The target was a DUF1844 domain-containing protein from a Planctomycetota bacterium.

Target sequence: MTDEEKTAADAPLPGGNFRLFVQKLGYQALISMGLLDNPITNERSSNLSHAESIIDDLRMLRDKTAGNLEKDEKEHIEKVVSDLQHHFVTLQQKAGSES

Starting nanobody, numbered sequentially along the chain: QVQLQESGGGLVQPGGSLRLSCAASGSISDIYIMGWYRQDPGKGRELVALILGVFLTIYAGSVKGRFTISRDNAKNTVYLEMSSLKPEDTAVYYCNARSLSRERGVEDFWGQGTQVTVSS

Computed backbone of the complex, before any changes:
Amino acid sequence: MTDEEKTAADAPLPGGNFRLFVQKLGYQALISMGLLDNPITNERSSNLSHAESIIDDLRMLRDKTAGNLEKDEKEHIEKVVSDLQHHFVTLQQKAGSES
Amino acid sequence: QVQLQESGGGLVQPGGSLRLSCAASGSISDIYIMGWYRQDPGKGRELVALILGVFLTIYAGSVKGRFTISRDNAKNTVYLEMSSLKPEDTAVYYCNARSLSRERGVEDFWGQGTQVTVSS
Repeated sequence: MTDEEKTAADAPLPGGNFRLFVQKLGYQALISMGLLDNPITNERSSNLSHAESIIDDLRMLRDKTAGNLEKDEKEHIEKVVSDLQHHFVTLQQKAGSES
Repeated sequence: QVQLQESGGGLVQPGGSLRLSCAASGSISDIYIMGWYRQDPGKGRELVALILGVFLTIYAGSVKGRFTISRDNAKNTVYLEMSSLKPEDTAVYYCNARSLSRERGVEDFWGQGTQVTVSS
């Protein structure tokens, strides 16, 4: 994967570096959950403990920035956290149901 | 099951443009990624572009700045706008959707492929 392959948008970003940082963390969490291929190996693998740590960081970021975000920044990080938590629980439940 | 219907491929001159479309139907509620891959002779399918949710897009370096992936508001159809096409973009383009469910985990679904040919 080249250094331009993971950008979410090519237009000027209304949320600036905050939105990009949230996207970077979301991308890393998806890779850690095995939901995206590892960009170096082109393979999927999972580390749910690492994914959980990233999701926890995003939740902390959301909570610490509450009241200080533009509307689209707030909606974006809330959606990212919500989606990642949903995927994580789904994967955790599948892992727990396998002996 | 997810069914993917591709359209928009064809023959175009270098420097030209095409728009590919991929409509998803069936059990689409668990889809978390849609995107496009292409296959060169003698290689496996290579990533072209992915779209996850509303605001995360990923592009292969070879197409960055020339191709744009987008999603319809209903999230059932994705598009690949291809511009400044080069002969090396000639390939079969495949739509991909990935779903996640508790029962089956991560599953990939593929369209039948659509040929894009950029004449030299």

All structures and effects on binding described here were computed predictions, not measurements.

The first variant changed the binder's arginine 98 to lysine and valine 106 to phenylalanine, both in CDR3. Arg98 had formed a salt bridge with target Asp37 while lying near the like-charged Arg44, and Val106 had grazed target Gly34, Leu35 and Arg44. The pair was predicted to underperform the starting design by a wide margin. No reliable binding geometry emerged. Lysine's shorter reach or phenylalanine's bulk may have been responsible, but the two could not be separated.

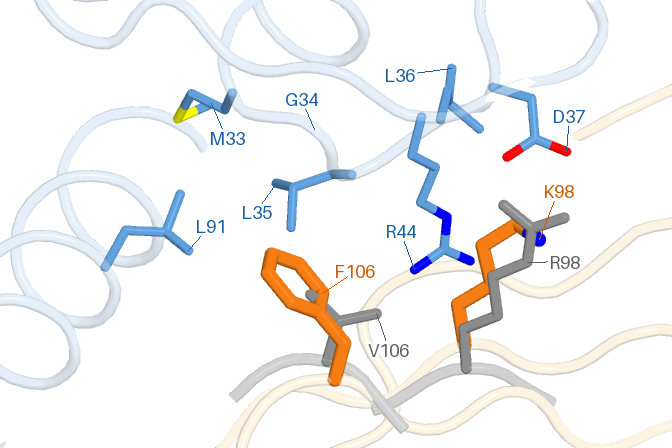
Arginine 98 to lysine and valine 106 to phenylalanine near target Leu35, Asp37 and Arg44, with old side chains gray, new ones orange and target residues blue. Throughout, dashed lines are the polar contacts of just the one model drawn; the text goes by what most predictions agree on, which may be fewer bonds.

Glycine 105 to arginine altered a CDR3 residue that had only brushed target Lys94. The complex was expected to form far less readily, and the binder could not be placed with confidence. Arginine may have restricted a turn that needed glycine, besides bringing positive charge near a lysine.

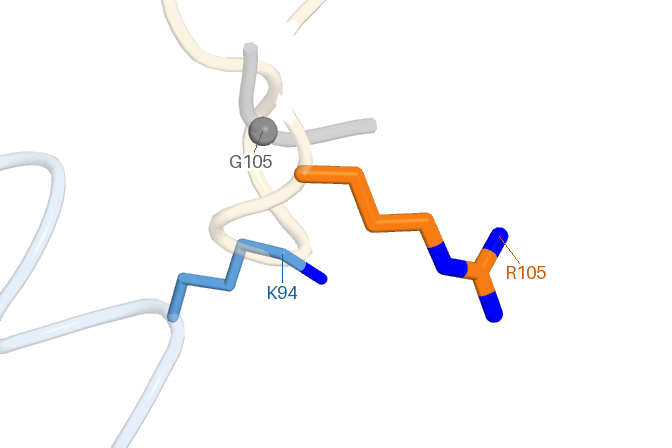
Glycine 105 to arginine near target Lys94, overlaid on the earlier pose.

Tyrosine 59 to asparagine replaced a CDR2 residue with no consistent target contact. The predicted interaction was much weaker than that of the starting design, and its geometry was uncertain. The contacts offered no explanation, although the ring may have supported the nanobody's own structure.

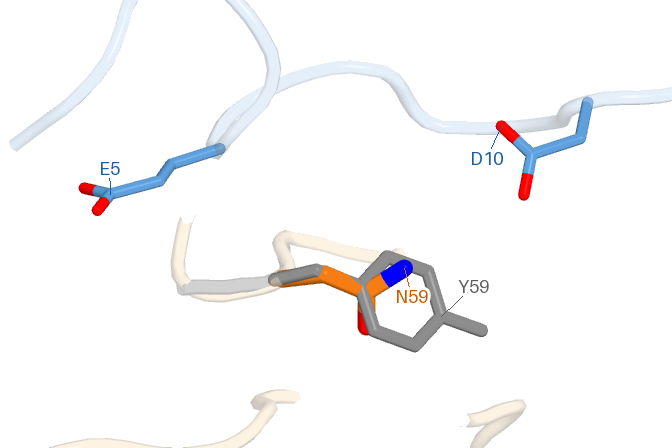
Tyrosine 59 to asparagine, overlaid on the earlier pose, with target Glu5 and Asp10.

The next variant combined tyrosine 32 to histidine, isoleucine 58 to valine and arginine 102 to lysine, one in each CDR. Tyr32 had hydrogen-bonded to the backbone of target Leu35 and packed against Leu35 and His87. Ile58 had rested on target Tyr27, and Arg102 on target Gln93. The variant lost a great deal of predicted affinity and had no dependable pose. Each replacement was conservative but shortened a contacting side chain, and the losses may have added up.

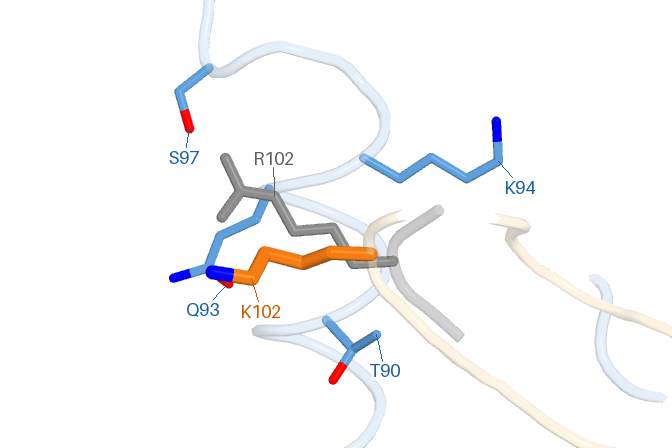
Arginine 102 to lysine beside target Thr90, Gln93, Lys94 and Ser97.

Phenylalanine 55 to tryptophan, in CDR2, was paired with arginine 102 to valine. Phe55 had lain against target His76, its backbone hydrogen-bonded to target Gln23, while Arg102 had touched target Gln93. This binder was predicted to attach more firmly and became the current lead. In a shifted pose, Trp55 packed against target Gly26, Leu30, Val80 and Leu84 and hydrogen-bonded to Asp83. Val102 met both Gln93 and Lys94. The binder's Val54 gained contact with target Lys79, and its Leu52 left target Leu36. An indole plausibly suited this site by covering a nonpolar helical surface while offering an NH to the acid beside it, though the valine may also have contributed.

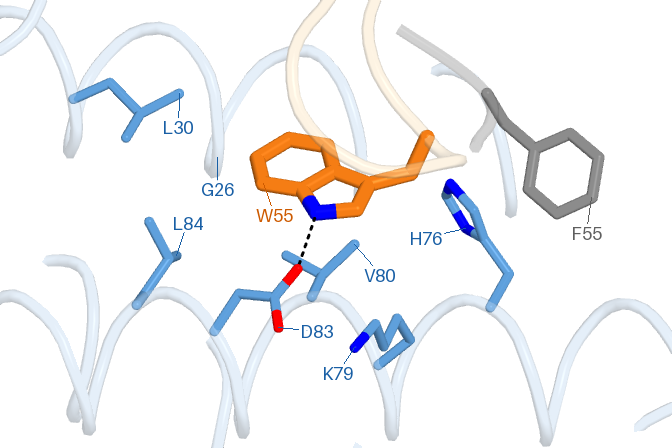
Phenylalanine 55 to tryptophan among target Gly26, Leu30, Val80, Asp83 and Leu84.

Isoleucine 33 to leucine, in CDR1, was then combined with glycine 53 to serine and valine 54 to aspartate, in CDR2. Ile33 had grazed target Leu36, Gly53 had made no lasting contact, and Val54 had packed against target Lys79. The set was predicted to outperform the current lead, and all three replacements were carried forward. Ser53 added a hydrogen bond to target Asp83, while Leu33 lightly touched target Leu35 and Leu36. Asp54 only skimmed Lys79, though its charge was complementary. The new hydrogen bond was a plausible source of the gain, but no replacement was tested alone.

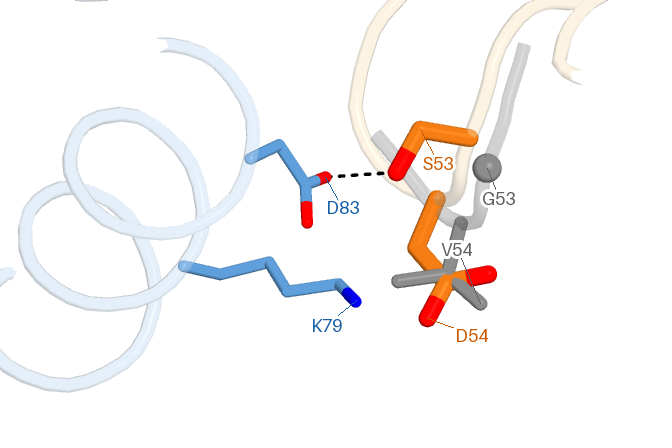
Valine 54 to aspartate and glycine 53 to serine beside target Lys79 and Asp83.

Tryptophan 55 to phenylalanine, made alone, removed the indole that had contacted target Gly26, Leu30, Val80, Leu84 and Asp83. The complex was predicted to form less readily. Phe55 lay against target His76, Lys79, Val80 and Asp83, with backbone hydrogen bonds to Arg19, Gln23 and His76, and the binder's Ser53 lost its bond to Asp83. This isolated the value of tryptophan, which apparently came from reaching the target's leucines and helping to satisfy Asp83.

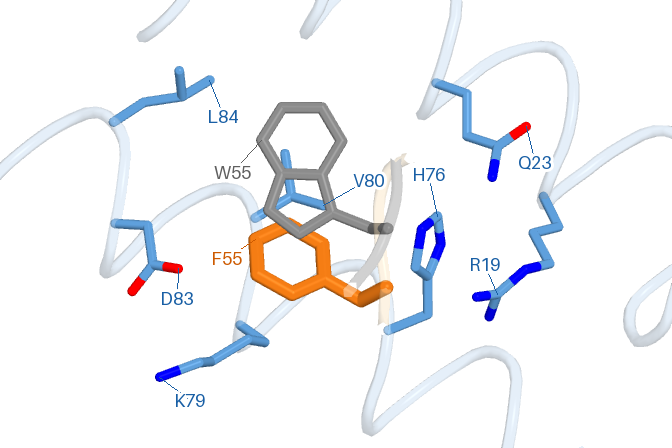
Tryptophan 55 to phenylalanine near target Gln23, His76, Val80, Asp83 and Leu84.

Another variant carried leucine 52 to methionine, in CDR2, with arginine 104 to valine and valine 106 to tryptophan, in CDR3. In the current lead, Leu52 had packed against target Leu30 and Leu36, Arg104 had brushed Lys94, and Val106 had brushed Gly34, Leu35 and Arg44. The modelled interaction was weaker than the lead's. Met52 kept Leu30 but traded Leu36 for His87, and Val104 remained peripheral. Trp106 hydrogen-bonded to the backbone of target Met33 and spread over Gly34, Arg44, Ser45 and Ser46, while the binder's Val102 lost Lys94. The added contacts may have come at the cost of displacing CDR3.

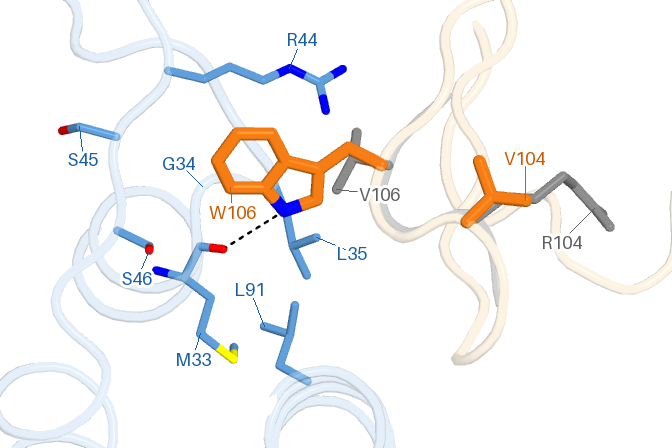
Valine 106 to tryptophan and arginine 104 to valine, with target Met33, Gly34, Arg44, Ser45 and Ser46.

Serine 101 to asparagine changed a CDR3 residue in glancing contact with target Thr90 and Lys94. The variant roughly kept its predicted affinity and was not adopted. Asn101 touched the same residues just as lightly, suggesting that either small polar side chain would serve at this edge.

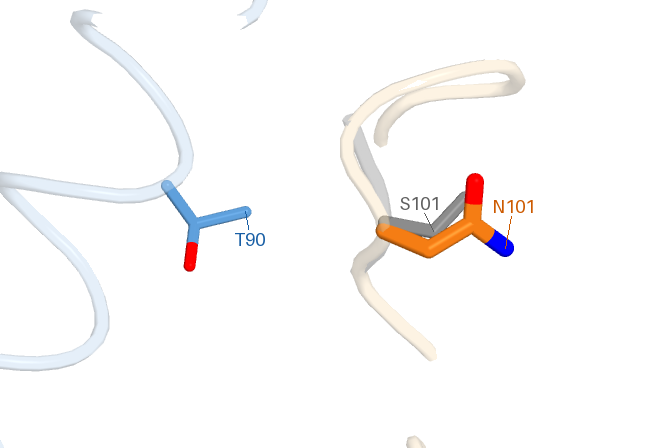
Serine 101 to asparagine beside target Thr90.

Glycine 105 to leucine put an uncharged side chain at the position that had skimmed target Lys94. The binder was expected to attach less firmly than the current lead, even though Leu105 packed against that lysine. Since arginine had also fared poorly here, charge repulsion could not be the whole explanation. The loop more likely relied on glycine's small size or backbone freedom.

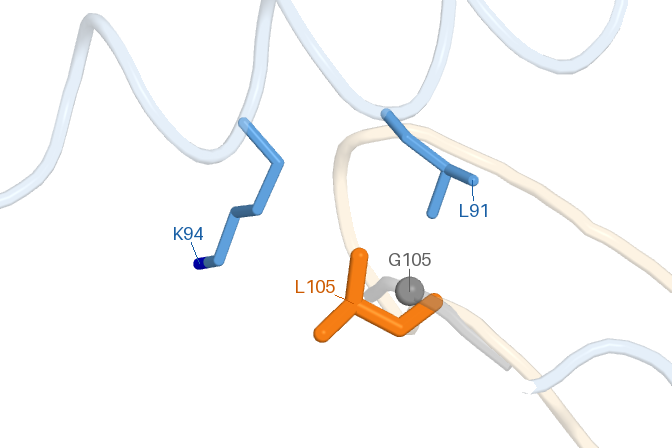
Glycine 105 to leucine near target Leu91 and Lys94.

Leucine 52 to proline, leucine 56 to glutamine and threonine 57 to alanine were made together in CDR2. Leu52 had lain on target Leu30 and Leu36, Leu56 had lain on Gln23 and Tyr27, and Thr57 had grazed Lys6. The set underperformed the current lead in the prediction. The pose moved, leaving Pro52 against target Tyr27 and Leu30 and Ala57 just touching Tyr27. Gln56 made backbone hydrogen bonds to Gln23 and Tyr27 but packed only on Gln23. The binder's Leu50, Trp55 and Lys64 picked up target Leu36, Tyr27 and Ala9, respectively. These contacts apparently did not compensate for removing the leucines and constraining the loop with proline.

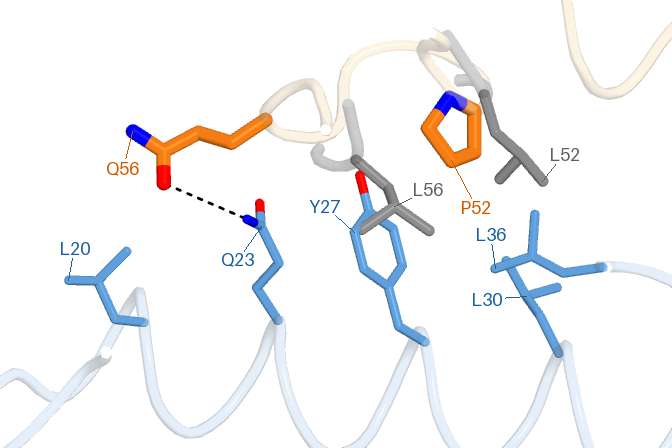
Leucine 56 to glutamine and leucine 52 to proline near target Gln23, Tyr27, Leu30 and Leu36.

Tyrosine 32 to proline was joined by glutamate 103 to aspartate and aspartate 108 to tyrosine, both in CDR3. Tyr32 had bonded to the backbone of target Leu35 and packed on Leu35 and His87, Glu103 had brushed Lys94, and Asp108 had formed a salt bridge with Arg44. The complex was computed to form far less readily. Pro32 retained the packing without the hydrogen bond, Tyr108 merely leaned on Arg44, and Asp103 remained marginal. The binder's Leu100 also lost target Leu35. Its Asp30 gained a hydrogen bond to target His86, its Val106 met Leu35, and its Arg98 moved clear of Arg44, but the loss of polar anchors probably outweighed these changes.

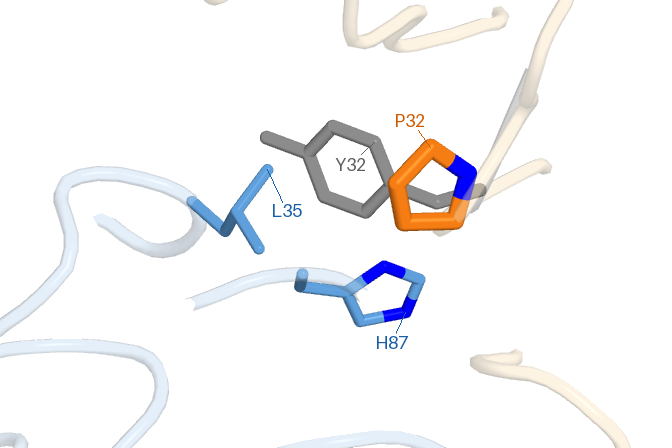
Tyrosine 32 to proline beside target Leu35 and His87.

Serine 101 to tryptophan and arginine 104 to tyrosine placed aromatic rings in CDR3. Both original residues had lightly touched target Lys94, and Ser101 had also grazed Thr90. The predicted interaction was much weaker than that of the current lead, with no trustworthy pose. One or both rings may have disturbed the loop's shape.

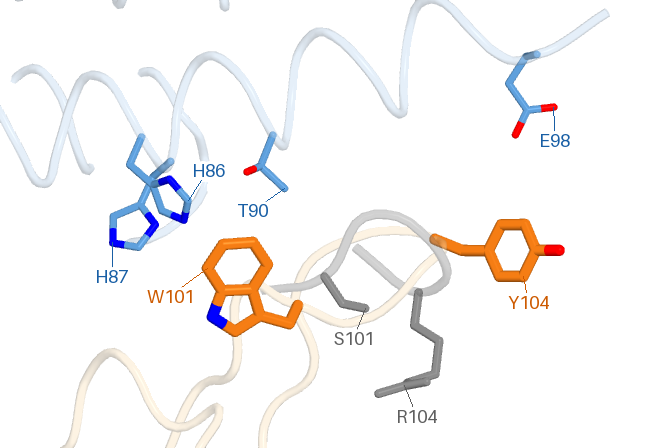
Serine 101 to tryptophan and arginine 104 to tyrosine, with target His86, His87, Thr90 and Glu98.

The following variant changed isoleucine 58 to leucine, arginine 98 to isoleucine and serine 101 to arginine. Ile58 had rested on target Tyr27, Arg98 had hydrogen-bonded to the Leu35 backbone close to Arg44, and Ser101 had skimmed Thr90 and Lys94. The variant lost predicted affinity. Leu58 and Arg101 reproduced their predecessors' contacts, whereas Ile98 only grazed Arg44. The missing hydrogen bond was the likeliest cause, although Arg101 also put positive charge near target Lys94.

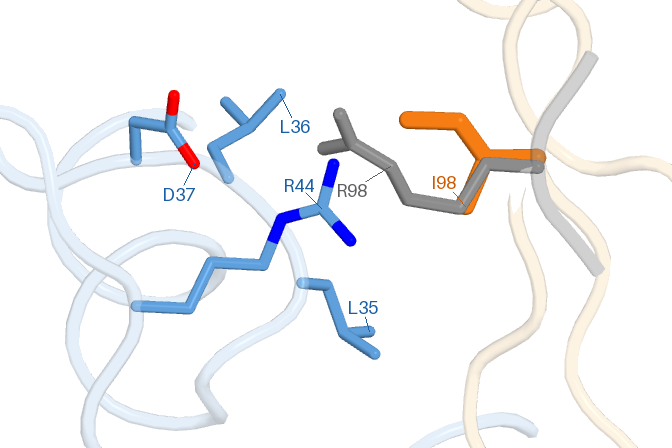
Arginine 98 to isoleucine near target Leu35, Leu36, Asp37 and Arg44.

Leucine 52 to phenylalanine enlarged the side chain that had packed against target Leu30 and Leu36. The binder was predicted to attach more firmly, and it became the current lead. Phe52 kept Leu30 and exchanged Leu36 for Asp83 and His87, while the binder's Val106 settled against target Arg44. The broad, rigid ring probably filled the space between the target's helices better than leucine had.

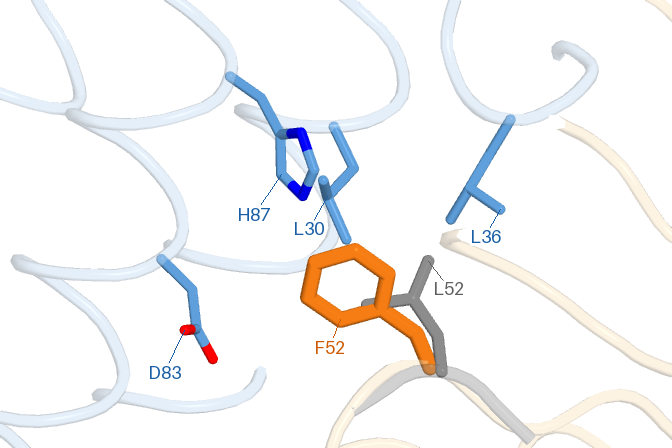
Leucine 52 to phenylalanine among target Leu30, Leu36, Asp83 and His87.

Leucine 33 to isoleucine, phenylalanine 52 to leucine and tryptophan 55 to phenylalanine restored three starting residues. Leu33 had by now packed on target Leu36, and Phe52 on Leu30, Asp83 and His87. Trp55 had contacted Gly26, His76, Val80 and Leu84 and bonded to Asp83. The set was predicted to fall far short of the current lead. Ile33 barely reached Leu36, and Leu52 held only Leu30. Phe55 packed on Gly26, Leu30, His76 and Val80 and made a backbone bond to Gln23, but lost Asp83 and Leu84. The result agreed with the single replacements at 52 and 55, both of which had favored the larger side chain.

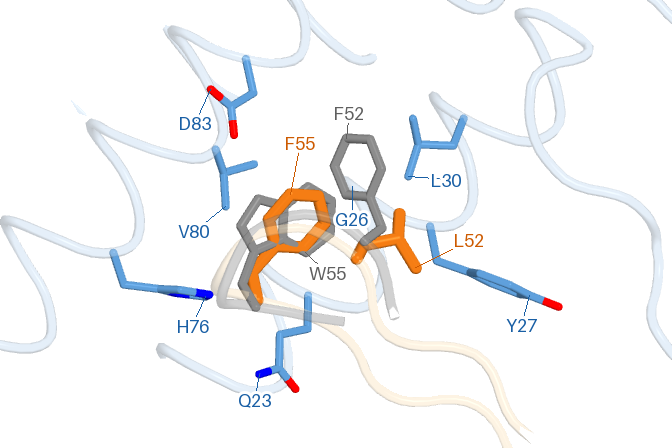
Tryptophan 55 to phenylalanine and phenylalanine 52 to leucine near target Gln23, Leu30, His76, Val80 and Asp83.

Leucine 33 to threonine put a smaller, polar residue where leucine had met target Leu36. The complex was expected to form about as readily, and the current lead was retained. Thr33 still packed on Leu36, suggesting that this contact did not require a large hydrophobic side chain.

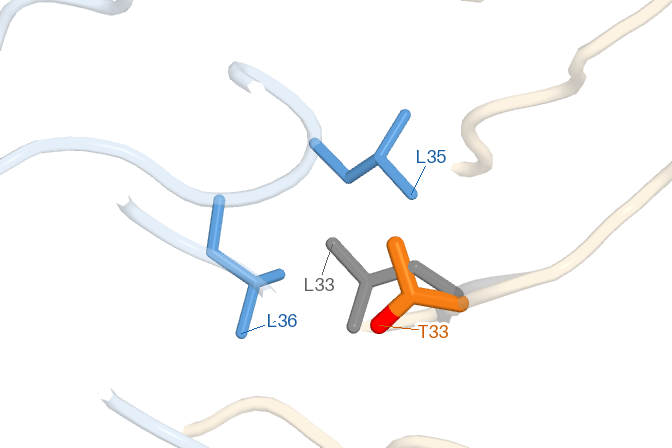
Leucine 33 to threonine beside target Leu35 and Leu36.

The best design overall carried Leu33, Phe52, Ser53, Asp54, Trp55 and Val102. It had a confidently modelled interface and was predicted to bind far better than the starting nanobody.

Final sequence: QVQLQESGGGLVQPGGSLRLSCAASGSISDIYLMGWYRQDPGKGRELVALIFSDWLTIYAGSVKGRFTISRDNAKNTVYLEMSSLKPEDTAVYYCNARSLSVERGVEDFWGQGTQVTVSS

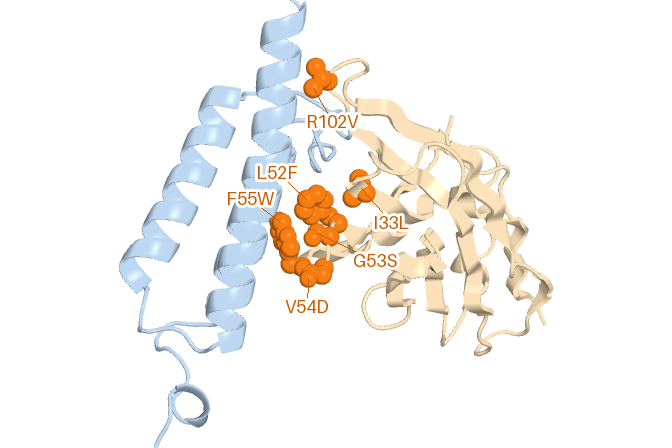
The final complex, with the target pale blue, the binder pale orange and side chains that differ from the start as orange spheres.

For this target, the predictions favored large aromatic side chains in CDR2. The clearest evidence supported phenylalanine at binder position 52, against target Leu30 and His87, and tryptophan at 55, covering target Gly26, Val80 and Leu84 while bonding to Asp83. Around them, the preferred design had a small hydrogen-bond donor at 53 for Asp83, an acid at 54 near Lys79, and aliphatic residues at 56 and 58 on Tyr27, although these were never tested singly.

The target's loop was best met by polar anchors: binder Tyr32 and Arg98 for the Leu35 backbone, Arg98 also for Asp37, and Asp108 for Arg44. Every variant that changed one of these fared worse, always alongside other replacements. Binder Leu100 and Val102 supplied nonpolar packing along the target helix from His87 to Lys94, while positions 33 and 101 tolerated modest polar replacements. The predictions argued against replacing binder Gly105, exchanging Tyr59 for asparagine, and making combined changes that introduced proline at contact positions or aromatic bulk at the edge of CDR3.